This site on a DapH/DapD/GlmU-related protein from Porphyromonas mixes acidic side chains with exposed nonpolar ones across its strands and loops. A binder has to cover tryptophan, methionine, valine and leucine while giving the neighboring carboxylates polar partners to replace the water they lose. Every structure and binding outcome here comes from prediction, and none has been measured.

Target sequence: MKLLKIETEDGAVIEYRYKDVEQLKRLLPRSLRIKIGSDVELGNYVLIRENVKIGDGCIIGDDVEICSDVKIGNNVQIGAWCTIMDGVRIKDNAYLSPATDVTGE

Starting nanobody: QVQLVESGGSLVQPGGSLRLSCAASGRTDILRSVGWFRQAPGKEREFVAAIELRGGITNYADSAKGRFTLSRDNTKNTVYLQMNSLKPDDTAVYYCAARPHSYLSASPELYNYWGQGTQVTVSS

The predicted pose of the binder on its target:
């Protein structure tokens, strides 16, 4: 079982325990506007905020934080402990080394 | 693997000032942000302020804005909370906490490392 954390716009923290990503997709409320593509792998203890899109074939490392309004393309690899700040767009096929901070500047 | 130690808590008169320190040791290279929380008797732990360690960006709770100032000394792995114009309502145990993420969360559940706390008492 892996753990996903959600921080809502109200500041509440909600935990989802799941066996696989397809189960997780069914557990997530539609109101959070979180879209996760096919063949996505998520590490343990990932945090996702609202209005996030993750494309197909992505590999997201352990303890990654994905902030609000982020759009991640297809086949992206994100190393452990990365922080993807609000509004960031990540192109298809990108690779982010562990512990990278990505801003939308 | 990360240790946080607060210091500087004291008894002070209303209107006074205190400077709290949060010293980090161990694997401090993984830390990206530090937050201060406080807890008064019978109340829930409350967000006070947070600072992003690389760029110095800060976030303050409304109760702290204009009176409290965060700063850091990267050479000492220490974050400071300067508290001015203290009021009796500021009486609490103050905790520092740290995260390996740059986002300045006000949610204590998202902080990975905690100090033991330092008592601040403001009384007339």
């Amino acid at each position: 079982m892996k753990l996903l954390k959600i921080e809502t716009e109200d500041g509440a923290v909600i935990e989802y325990r799941y066996k696989d990503v397809e189960q997780l997709k069914r557990l997530l409320p539609r109101s959070l506007r979180i879209k996760i593509g096919s063949d996505v792998e998520l590490g343990n203890y990932v945090l996702i905020r609202e209005n996030v899109k993750i494309g197909d074939g992505c590999i997201i490392g352990d303890d990654v934080e994905i902030c609000s309004d982020v759009k991640i393309g297809n086949n992206v690899q994100i190393g452990a402990w990365c922080t993807i700040m609000d509004g960031v767009r990540i192109k298809d096929n990108a690779y982010l080394s562990p512990a990278t901070d990505v801003t939308g500047e | 693997q990360v240790q946080l130690v607060e210091s500087g808590g004291s008894l002070v008169q209303p209107g006074g000032s205190l400077r709290l320190s949060c010293a980090a040791s161990g694997r401090t290279d993984i830390l990206r942000s530090v937050g201060w929380f406080r807890q008064a008797p019978g109340k829930e732990r409350e967000f006070v302020a947070a600072i992003e360690l690389r760029g110095g960006i800060t976030n303050y709770a409304d109760s702290a804005k204009g009176r409290f100032t965060l700063s850091r000394d990267n050479t000492k792995n220490t974050v400071y909370l300067q508290m001015n114009s203290l009021k009796p309502d500021d009486t609490a145990v103050y905790y520092c906490a740290a995260r390996p993420h740059s986002y300045l969360s006000a949610s204590p559940e998202l902080y990975n490392y905690w100090g033991q706390g330092t008592q601040v008492t403001v009384s007339s």

Numbering runs sequentially along each chain and follows no antibody scheme. The starting binder works mostly through CDR3. Its R99 forms a salt bridge with target E65, P100 and H101 lie against target W81, S102 hydrogen-bonds to target D101, and S105 and S107 hydrogen-bond to target E7. Binder L110 covers target V13 and L47. Each step edits the running best, initially this nanobody.

## Step 1: E52M and Y103N

Binder E52, in CDR2, has no steady contact with the target, while Y103, in CDR3, rests against target R49, C67 and M85. With methionine and asparagine in their places, computed binding goes up, and both edits enter the running best.

N103 hydrogen-bonds to target E65 and sits against target C67, T83 and M85. The backbone of binder L104 gains a hydrogen bond to target R49, and M52 grazes target M85. The small amide may suit this polar spot, and removing a negative charge may help near an acidic surface, but this step cannot separate the effects.

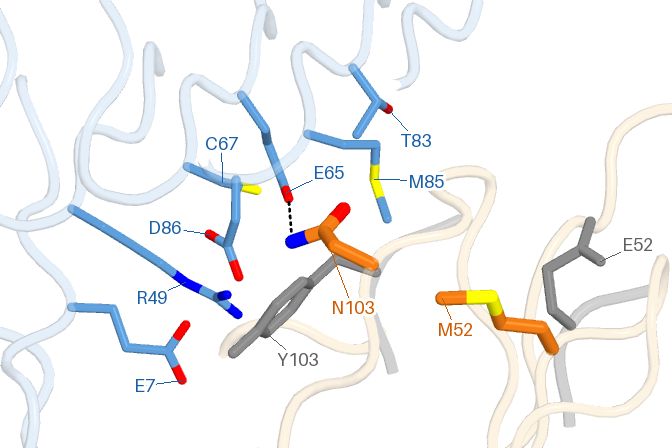
Y103N and E52M near target R49, E65, C67, T83 and M85, with old side chains in gray, new ones in orange and target residues in blue. Here and below, any dashes link polar atoms that lie close in one sampled model; the text counts only contacts that most of the models share.

## Step 2: H101Y and L104Y

Both edits put tyrosine into CDR3. Binder H101 hydrogen-bonds to target T83 and the backbone of target D63 while lying against target E65 and W81; L104 bonds to target R49 through its backbone. The pair is predicted to destabilize the complex severely and is dropped.

The variant cannot be placed reliably on the target. Tyrosine may be too large for the histidine's niche, though either edit could be responsible.

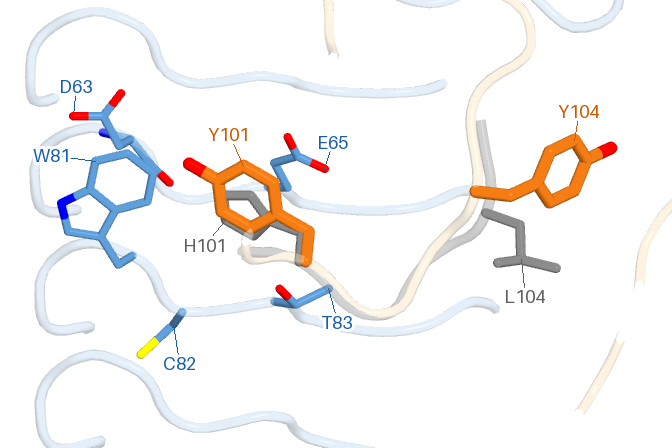
H101Y and L104Y laid onto the earlier design's pose, near target D63, E65, W81 and T83.

## Step 3: S102A and N103Y

Binder S102 hydrogen-bonds to target D101, and N103 to target E65. With alanine at 102 and tyrosine back at 103, predicted binding is reduced, so the running best stands.

A102 touches target D101 but has no hydroxyl to offer it. Y103 returns to its former neighbors and hydrogen-bonds to target R49, which loses its bond to the binder's L104 backbone. Taking hydrogen bonds away from the target's carboxylates is a plausible cost.

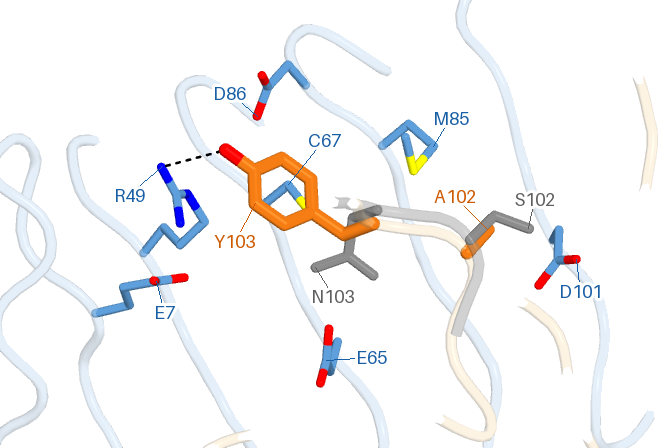
S102A and N103Y with target R49, E65, C67, M85 and D101.

## Step 4: S102D

Aspartate replaces the binder serine that hydrogen-bonds to target D101. Computed binding goes down sharply, and serine stays.

No dependable bound arrangement emerges. The edit would set one carboxylate beside another, so repulsion is a likely cause.

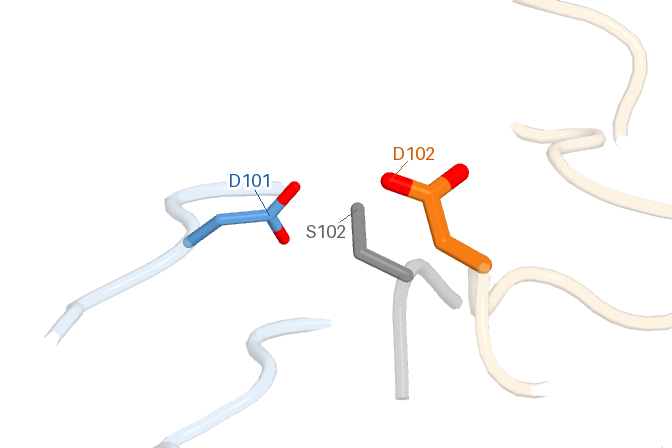
S102D beside target D101.

## Step 5: H101K

Lysine takes the place of binder H101, which touches target D63, E65, W81 and T83. Predicted binding is essentially unchanged, and the running best keeps histidine.

K101 preserves the bond to the target D63 backbone and the contacts with E65 and W81, but not the bond to T83. Binder M52 and I57 gain contact around target T103, while binder N103 loses touch with target T83 and M85. A flexible hydrogen-bond donor seems able to stand in for histidine, with no net reward for its charge.

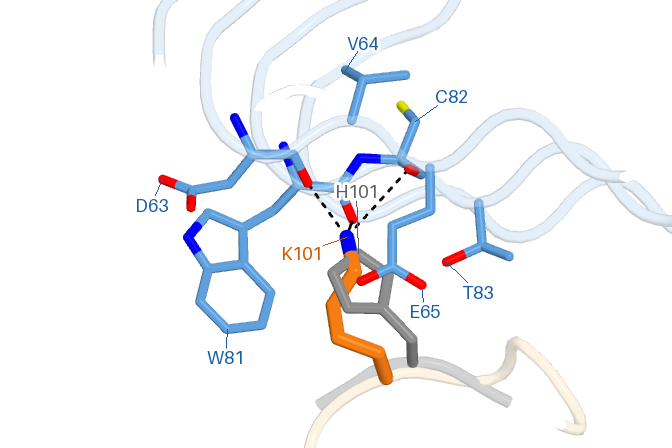
H101K among target D63, E65, W81 and T83.

## Step 6: R32L

Binder R32, in CDR1, only brushes target A99 and D101 in the running best. With leucine there, the nanobody is far less likely to bind, by the model, and the edit is discarded.

The bound position becomes uncertain. Such faint contacts do not explain so large a loss, although longer-range attraction between arginine and the acidic surface might.

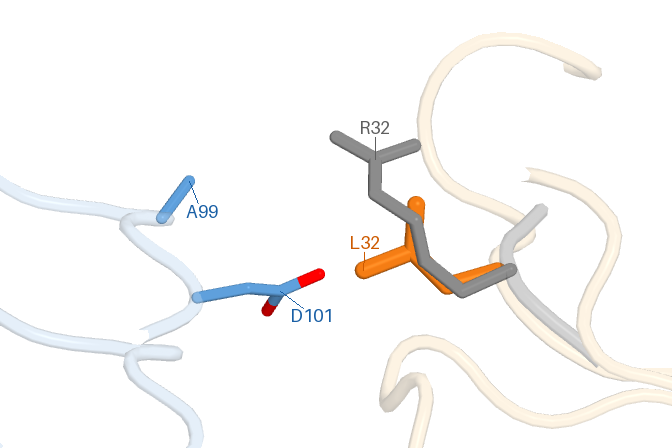
R32L near target A99 and D101.

## Step 7: R32D and R99E

These edits reverse the charges of binder R32, near target D101, and binder R99, the CDR3 salt-bridge partner of target E65. The combination is computed to be highly unfavorable, and both arginines remain.

The prediction settles on no trustworthy complex. Acids facing acids probably repel, but the share due to R99E is unknown, especially as replacing R32 alone is already costly.

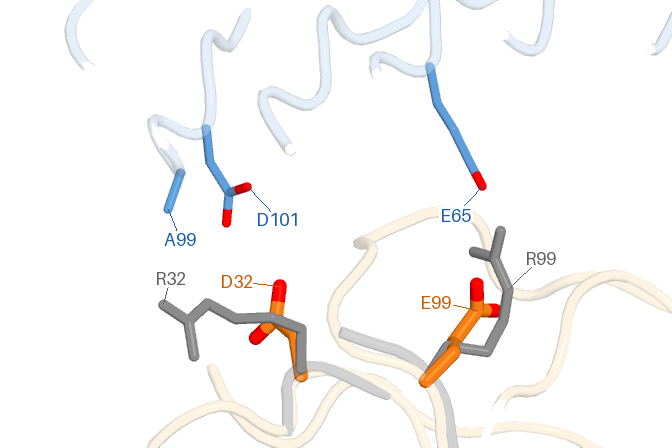
R32D and R99E laid onto the earlier design's pose, with target E65, A99 and D101.

## Step 8: E109T

Binder E109, late in CDR3, leans on target V13. Threonine leaves computed binding about where it was and is not carried forward.

T109 only skims target V13, while binder M52 settles against target M85. Neither glutamate's charge nor its reach appears essential here.

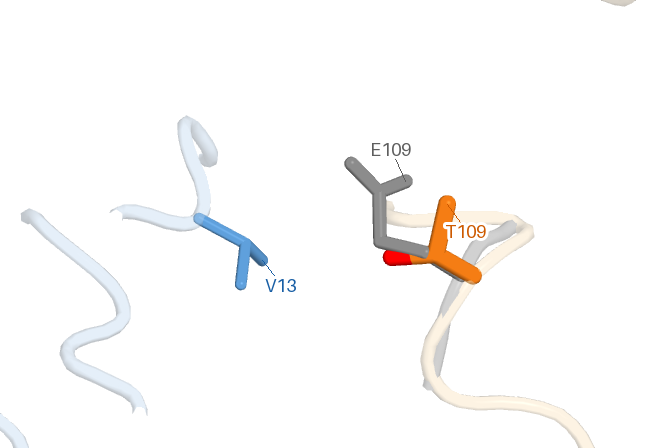
E109T beside target V13.

## Step 9: S105R

Binder S105, in the middle of CDR3, hydrogen-bonds to target E7. Arginine in its place is predicted to destabilize the complex greatly, so the running best is retained.

There is no reliable structure to inspect. Although the charge complements target E7, the long side chain probably lacks room where serine fits.

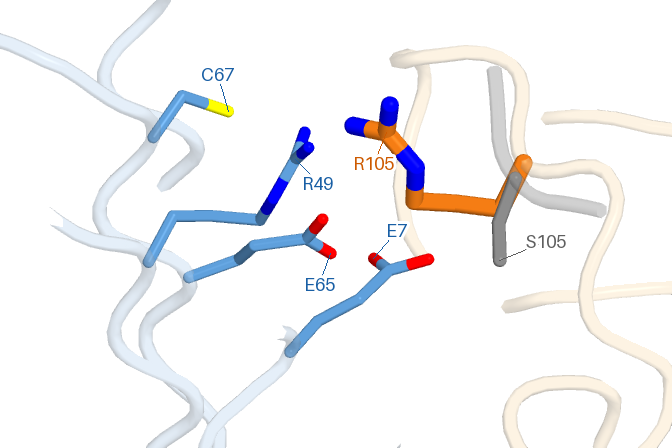
S105R with target E7, R49, E65 and C67.

## Step 10: A106K

Binder A106, in CDR3, makes only glancing contact with target E7. With lysine, predicted binding is improved, and A106K joins E52M and Y103N in the running best.

K106 lightly touches target E7, E9 and G11 without a defined salt bridge. These contacts alone hardly explain the gain, which may come from placing a positive charge beside the target's acidic E9 and D10 loop.

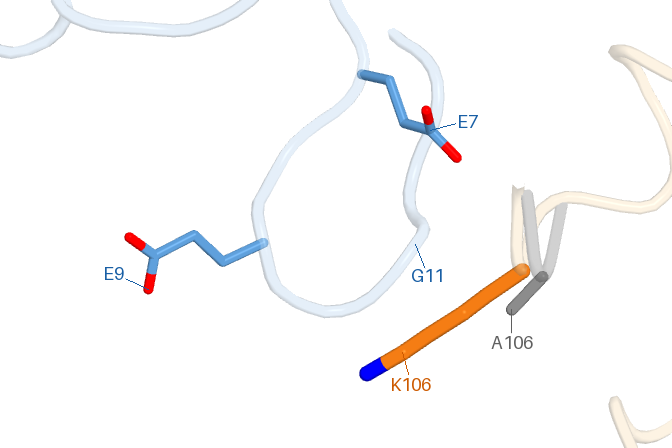
A106K near target E7, E9 and G11.

## Step 11: S102Y and N103F

Aromatic rings replace binder S102 and N103, the hydrogen-bond partners of target D101 and E65. Computed binding falls steeply, and neither edit is kept.

The model cannot position this variant with confidence. Adjacent rings could crowd the interface while removing its short polar links.

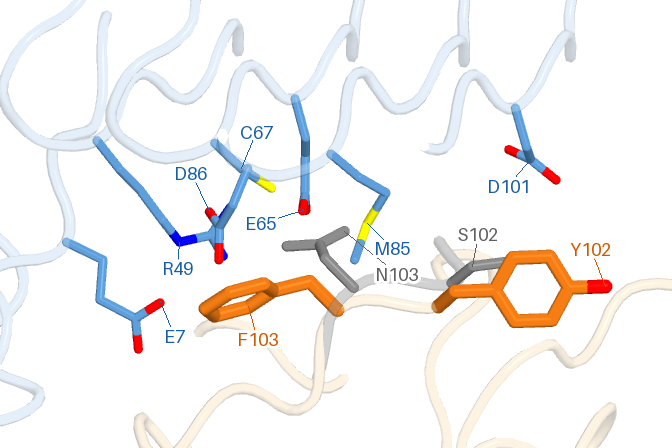
S102Y and N103F with target R49, E65, C67, M85 and D101.

## Step 12: R32Y and S107Q

In the current running best, binder R32 forms a salt bridge with target D101, and S107, in CDR3, hydrogen-bonds to target E7 and the backbone of target G11. Changing them to tyrosine and glutamine makes the nanobody much less likely to bind, by the model. Both edits are set aside.

No credible placement results. Loss of the arginine could suffice, as in step 6, so the effect of the longer glutamine remains open.

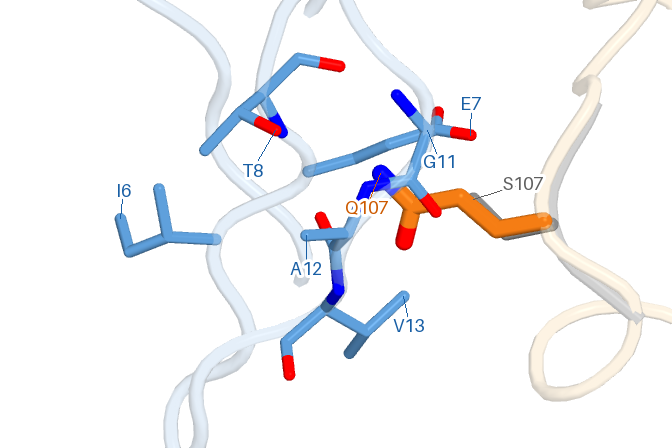
S107Q laid onto the earlier design's pose, near target E7, G11 and V13.

## Step 13: H101F and K106A

Phenylalanine replaces binder H101, which bonds to target D63 and T83 beside W81, and alanine replaces K106, at the edge of target E7, E9 and G11. Predicted binding is greatly reduced, and the running best holds.

The complex is no longer well defined. Since K106A merely restores the step 1 design, which has a defined interface, H101F is implicated. Phenylalanine cannot donate the hydrogen bond that histidine and lysine both give the target D63 backbone, which may be the reason.

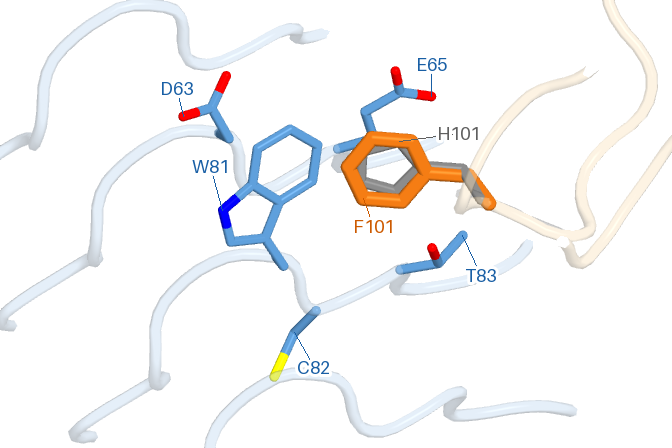
H101F laid onto the earlier design's pose, among target D63, E65, W81 and T83.

## Step 14: N103F

Binder N103 hydrogen-bonds to target E65 and nestles against target C67, T83 and M85. Phenylalanine here is computed to be strongly unfavorable and is not adopted.

F103 lies against target R49, C67 and M85, but the bond to target E65 disappears, as does that between the binder's L104 backbone and target R49. Nonpolar contact apparently cannot repay the loss of a partner for the carboxylate.

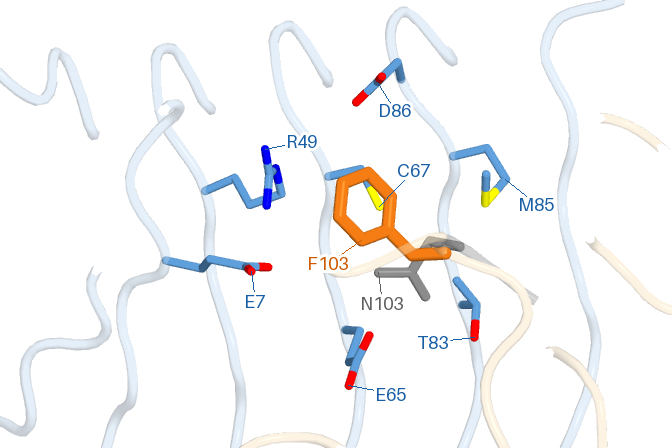
N103F among target R49, E65, C67, T83 and M85.

## Step 15: S105T

This edit adds a methyl group to binder S105, a hydrogen-bond partner of target E7. Computed binding holds roughly level, and serine stays in the running best.

T105 keeps the bond, and binder K106 rests more fully against target D10 and G11. A small hydroxyl side chain seems to meet this position's needs.

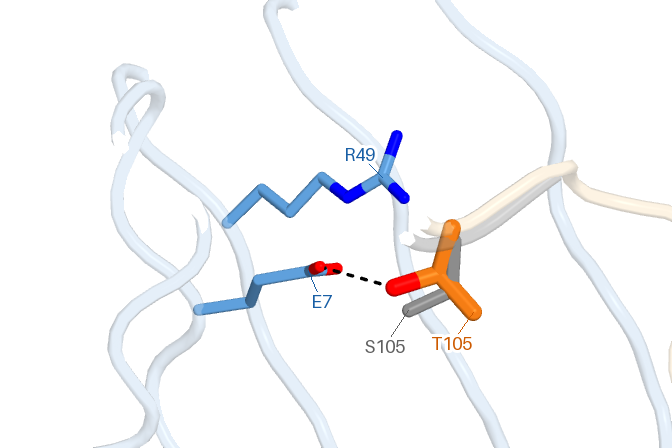
S105T with target E7 and R49.

## Step 16: S105W

The same binder serine, bonded to target E7, now becomes tryptophan. Predicted binding is sharply reduced, and the edit is dropped.

The variant has no convincing bound geometry. With threonine tolerated and arginine not, excess bulk is the simplest reading.

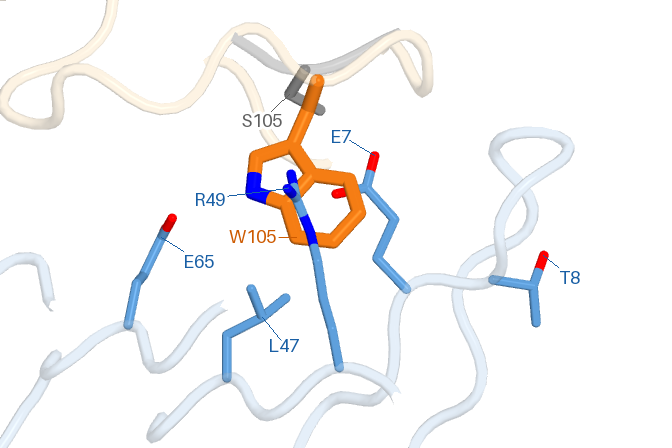
S105W laid onto the earlier design's pose, near target E7, L47, R49 and E65.

## Step 17: N103Y

Tyrosine returns as a single edit in place of binder N103, which touches target E65, C67, T83 and M85. Computed binding goes down, so asparagine is retained.

Like phenylalanine, Y103 contacts target R49, C67 and M85, makes no bond to target E65 and costs binder L104 its backbone bond. Its hydroxyl may make the ring less costly in these polar surroundings. The result supports a contribution from Y103N in step 1, while that of E52M remains unknown.

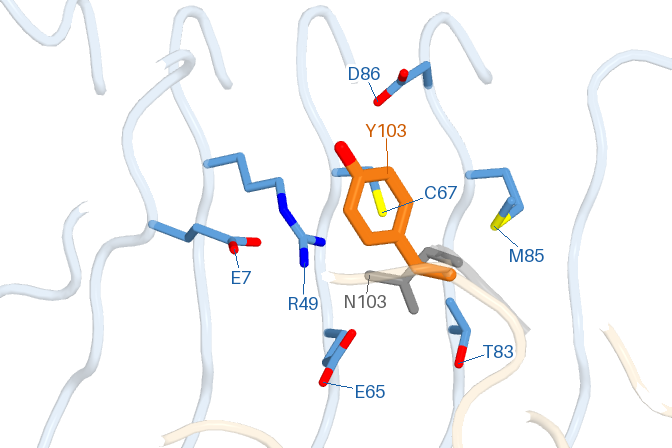
N103Y among target R49, E65, C67, T83 and M85.

## Step 18: S102T and S107F

Binder S102 hydrogen-bonds to target D101, and S107 to target E7 and the G11 backbone. Threonine and phenylalanine together are predicted to destabilize the complex heavily, and neither goes forward.

The new contacts cannot be read with confidence. A large ring without a hydroxyl at 107 is the more drastic chemical change, but harm from threonine's branch at 102 cannot be excluded.

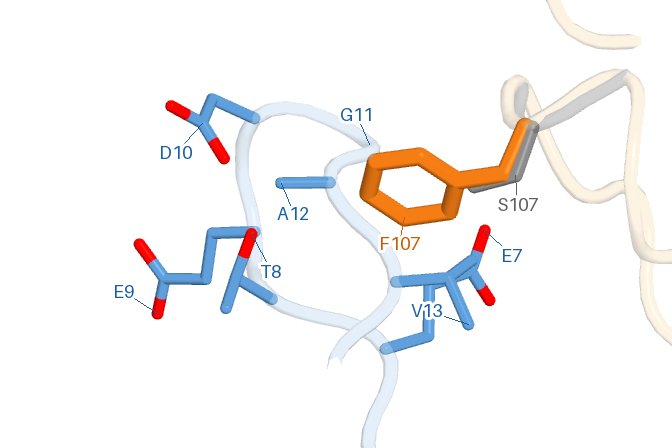
S107F laid onto the earlier design's pose, beside target E7 through V13.

## Step 19: L104P

Binder L104 meets the target through a backbone hydrogen bond to target R49. With proline there, computed binding goes up by a large margin, and the edit enters the running best.

P104 lies against target M85 instead. Binder M52 gains contact with target D101, binder I57 with target T103, and binder S102 with target T83. Meanwhile, binder R32 loses its salt bridge, and binder H101 and N103 lose their links to target T83. Proline restricts the backbone, so it may hold CDR3 in a shape that fits the site while adding nonpolar contact.

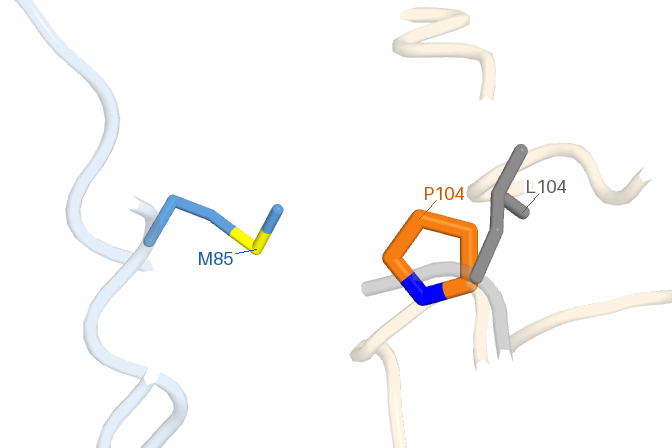
L104P beside target M85.

## The final design

The overall best carries E52M, Y103N, L104P and A106K. Its predicted binding is greatly improved over the start, and its interface is modelled with confidence.

Final sequence: QVQLVESGGSLVQPGGSLRLSCAASGRTDILRSVGWFRQAPGKEREFVAAIMLRGGITNYADSAKGRFTLSRDNTKNTVYLQMNSLKPDDTAVYYCAARPHSNPSKSPELYNYWGQGTQVTVSS

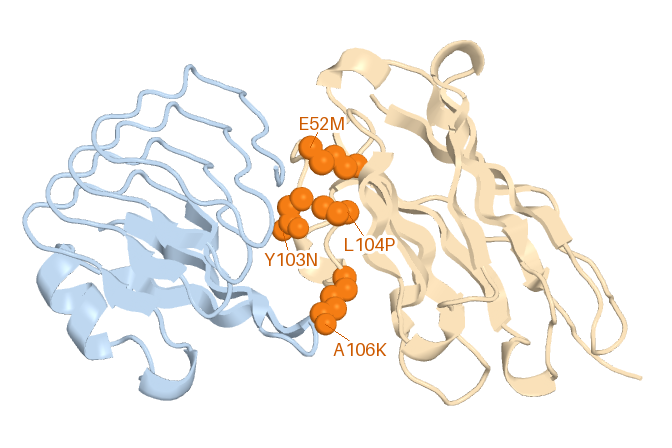
The whole final complex, with the target in pale blue, the binder in pale orange and the side chains that differ from the start as orange spheres.

## What this target wants

The predictions favor a CDR3 that meets the target's carboxylates with small hydrogen-bonding side chains: serine at 102 for target D101, asparagine at 103 for target E65 and E7, and serine or threonine at 105 for target E7. Binder S107 also bonds to target E7, and R99 pairs with target E65, though neither is edited alone. Binder position 101 accepts histidine or lysine against target E65 and W81.

Proline is strongly favored at binder position 104, against target M85. Other nonpolar cover comes from binder P100 on target W81, L110 on target V13 and L47, and M52 and I57 around target T103. At the margins, the predictions favor arginine at binder position 32 and lysine at 106, while 109 tolerates threonine.

They disfavor an acid at binder position 102, phenylalanine at 101, phenylalanine or tyrosine at 103, and bulk at 105, even when that bulk carries a complementary charge. Positive charge appears most useful at the edge of this site, with compact polar side chains at its center.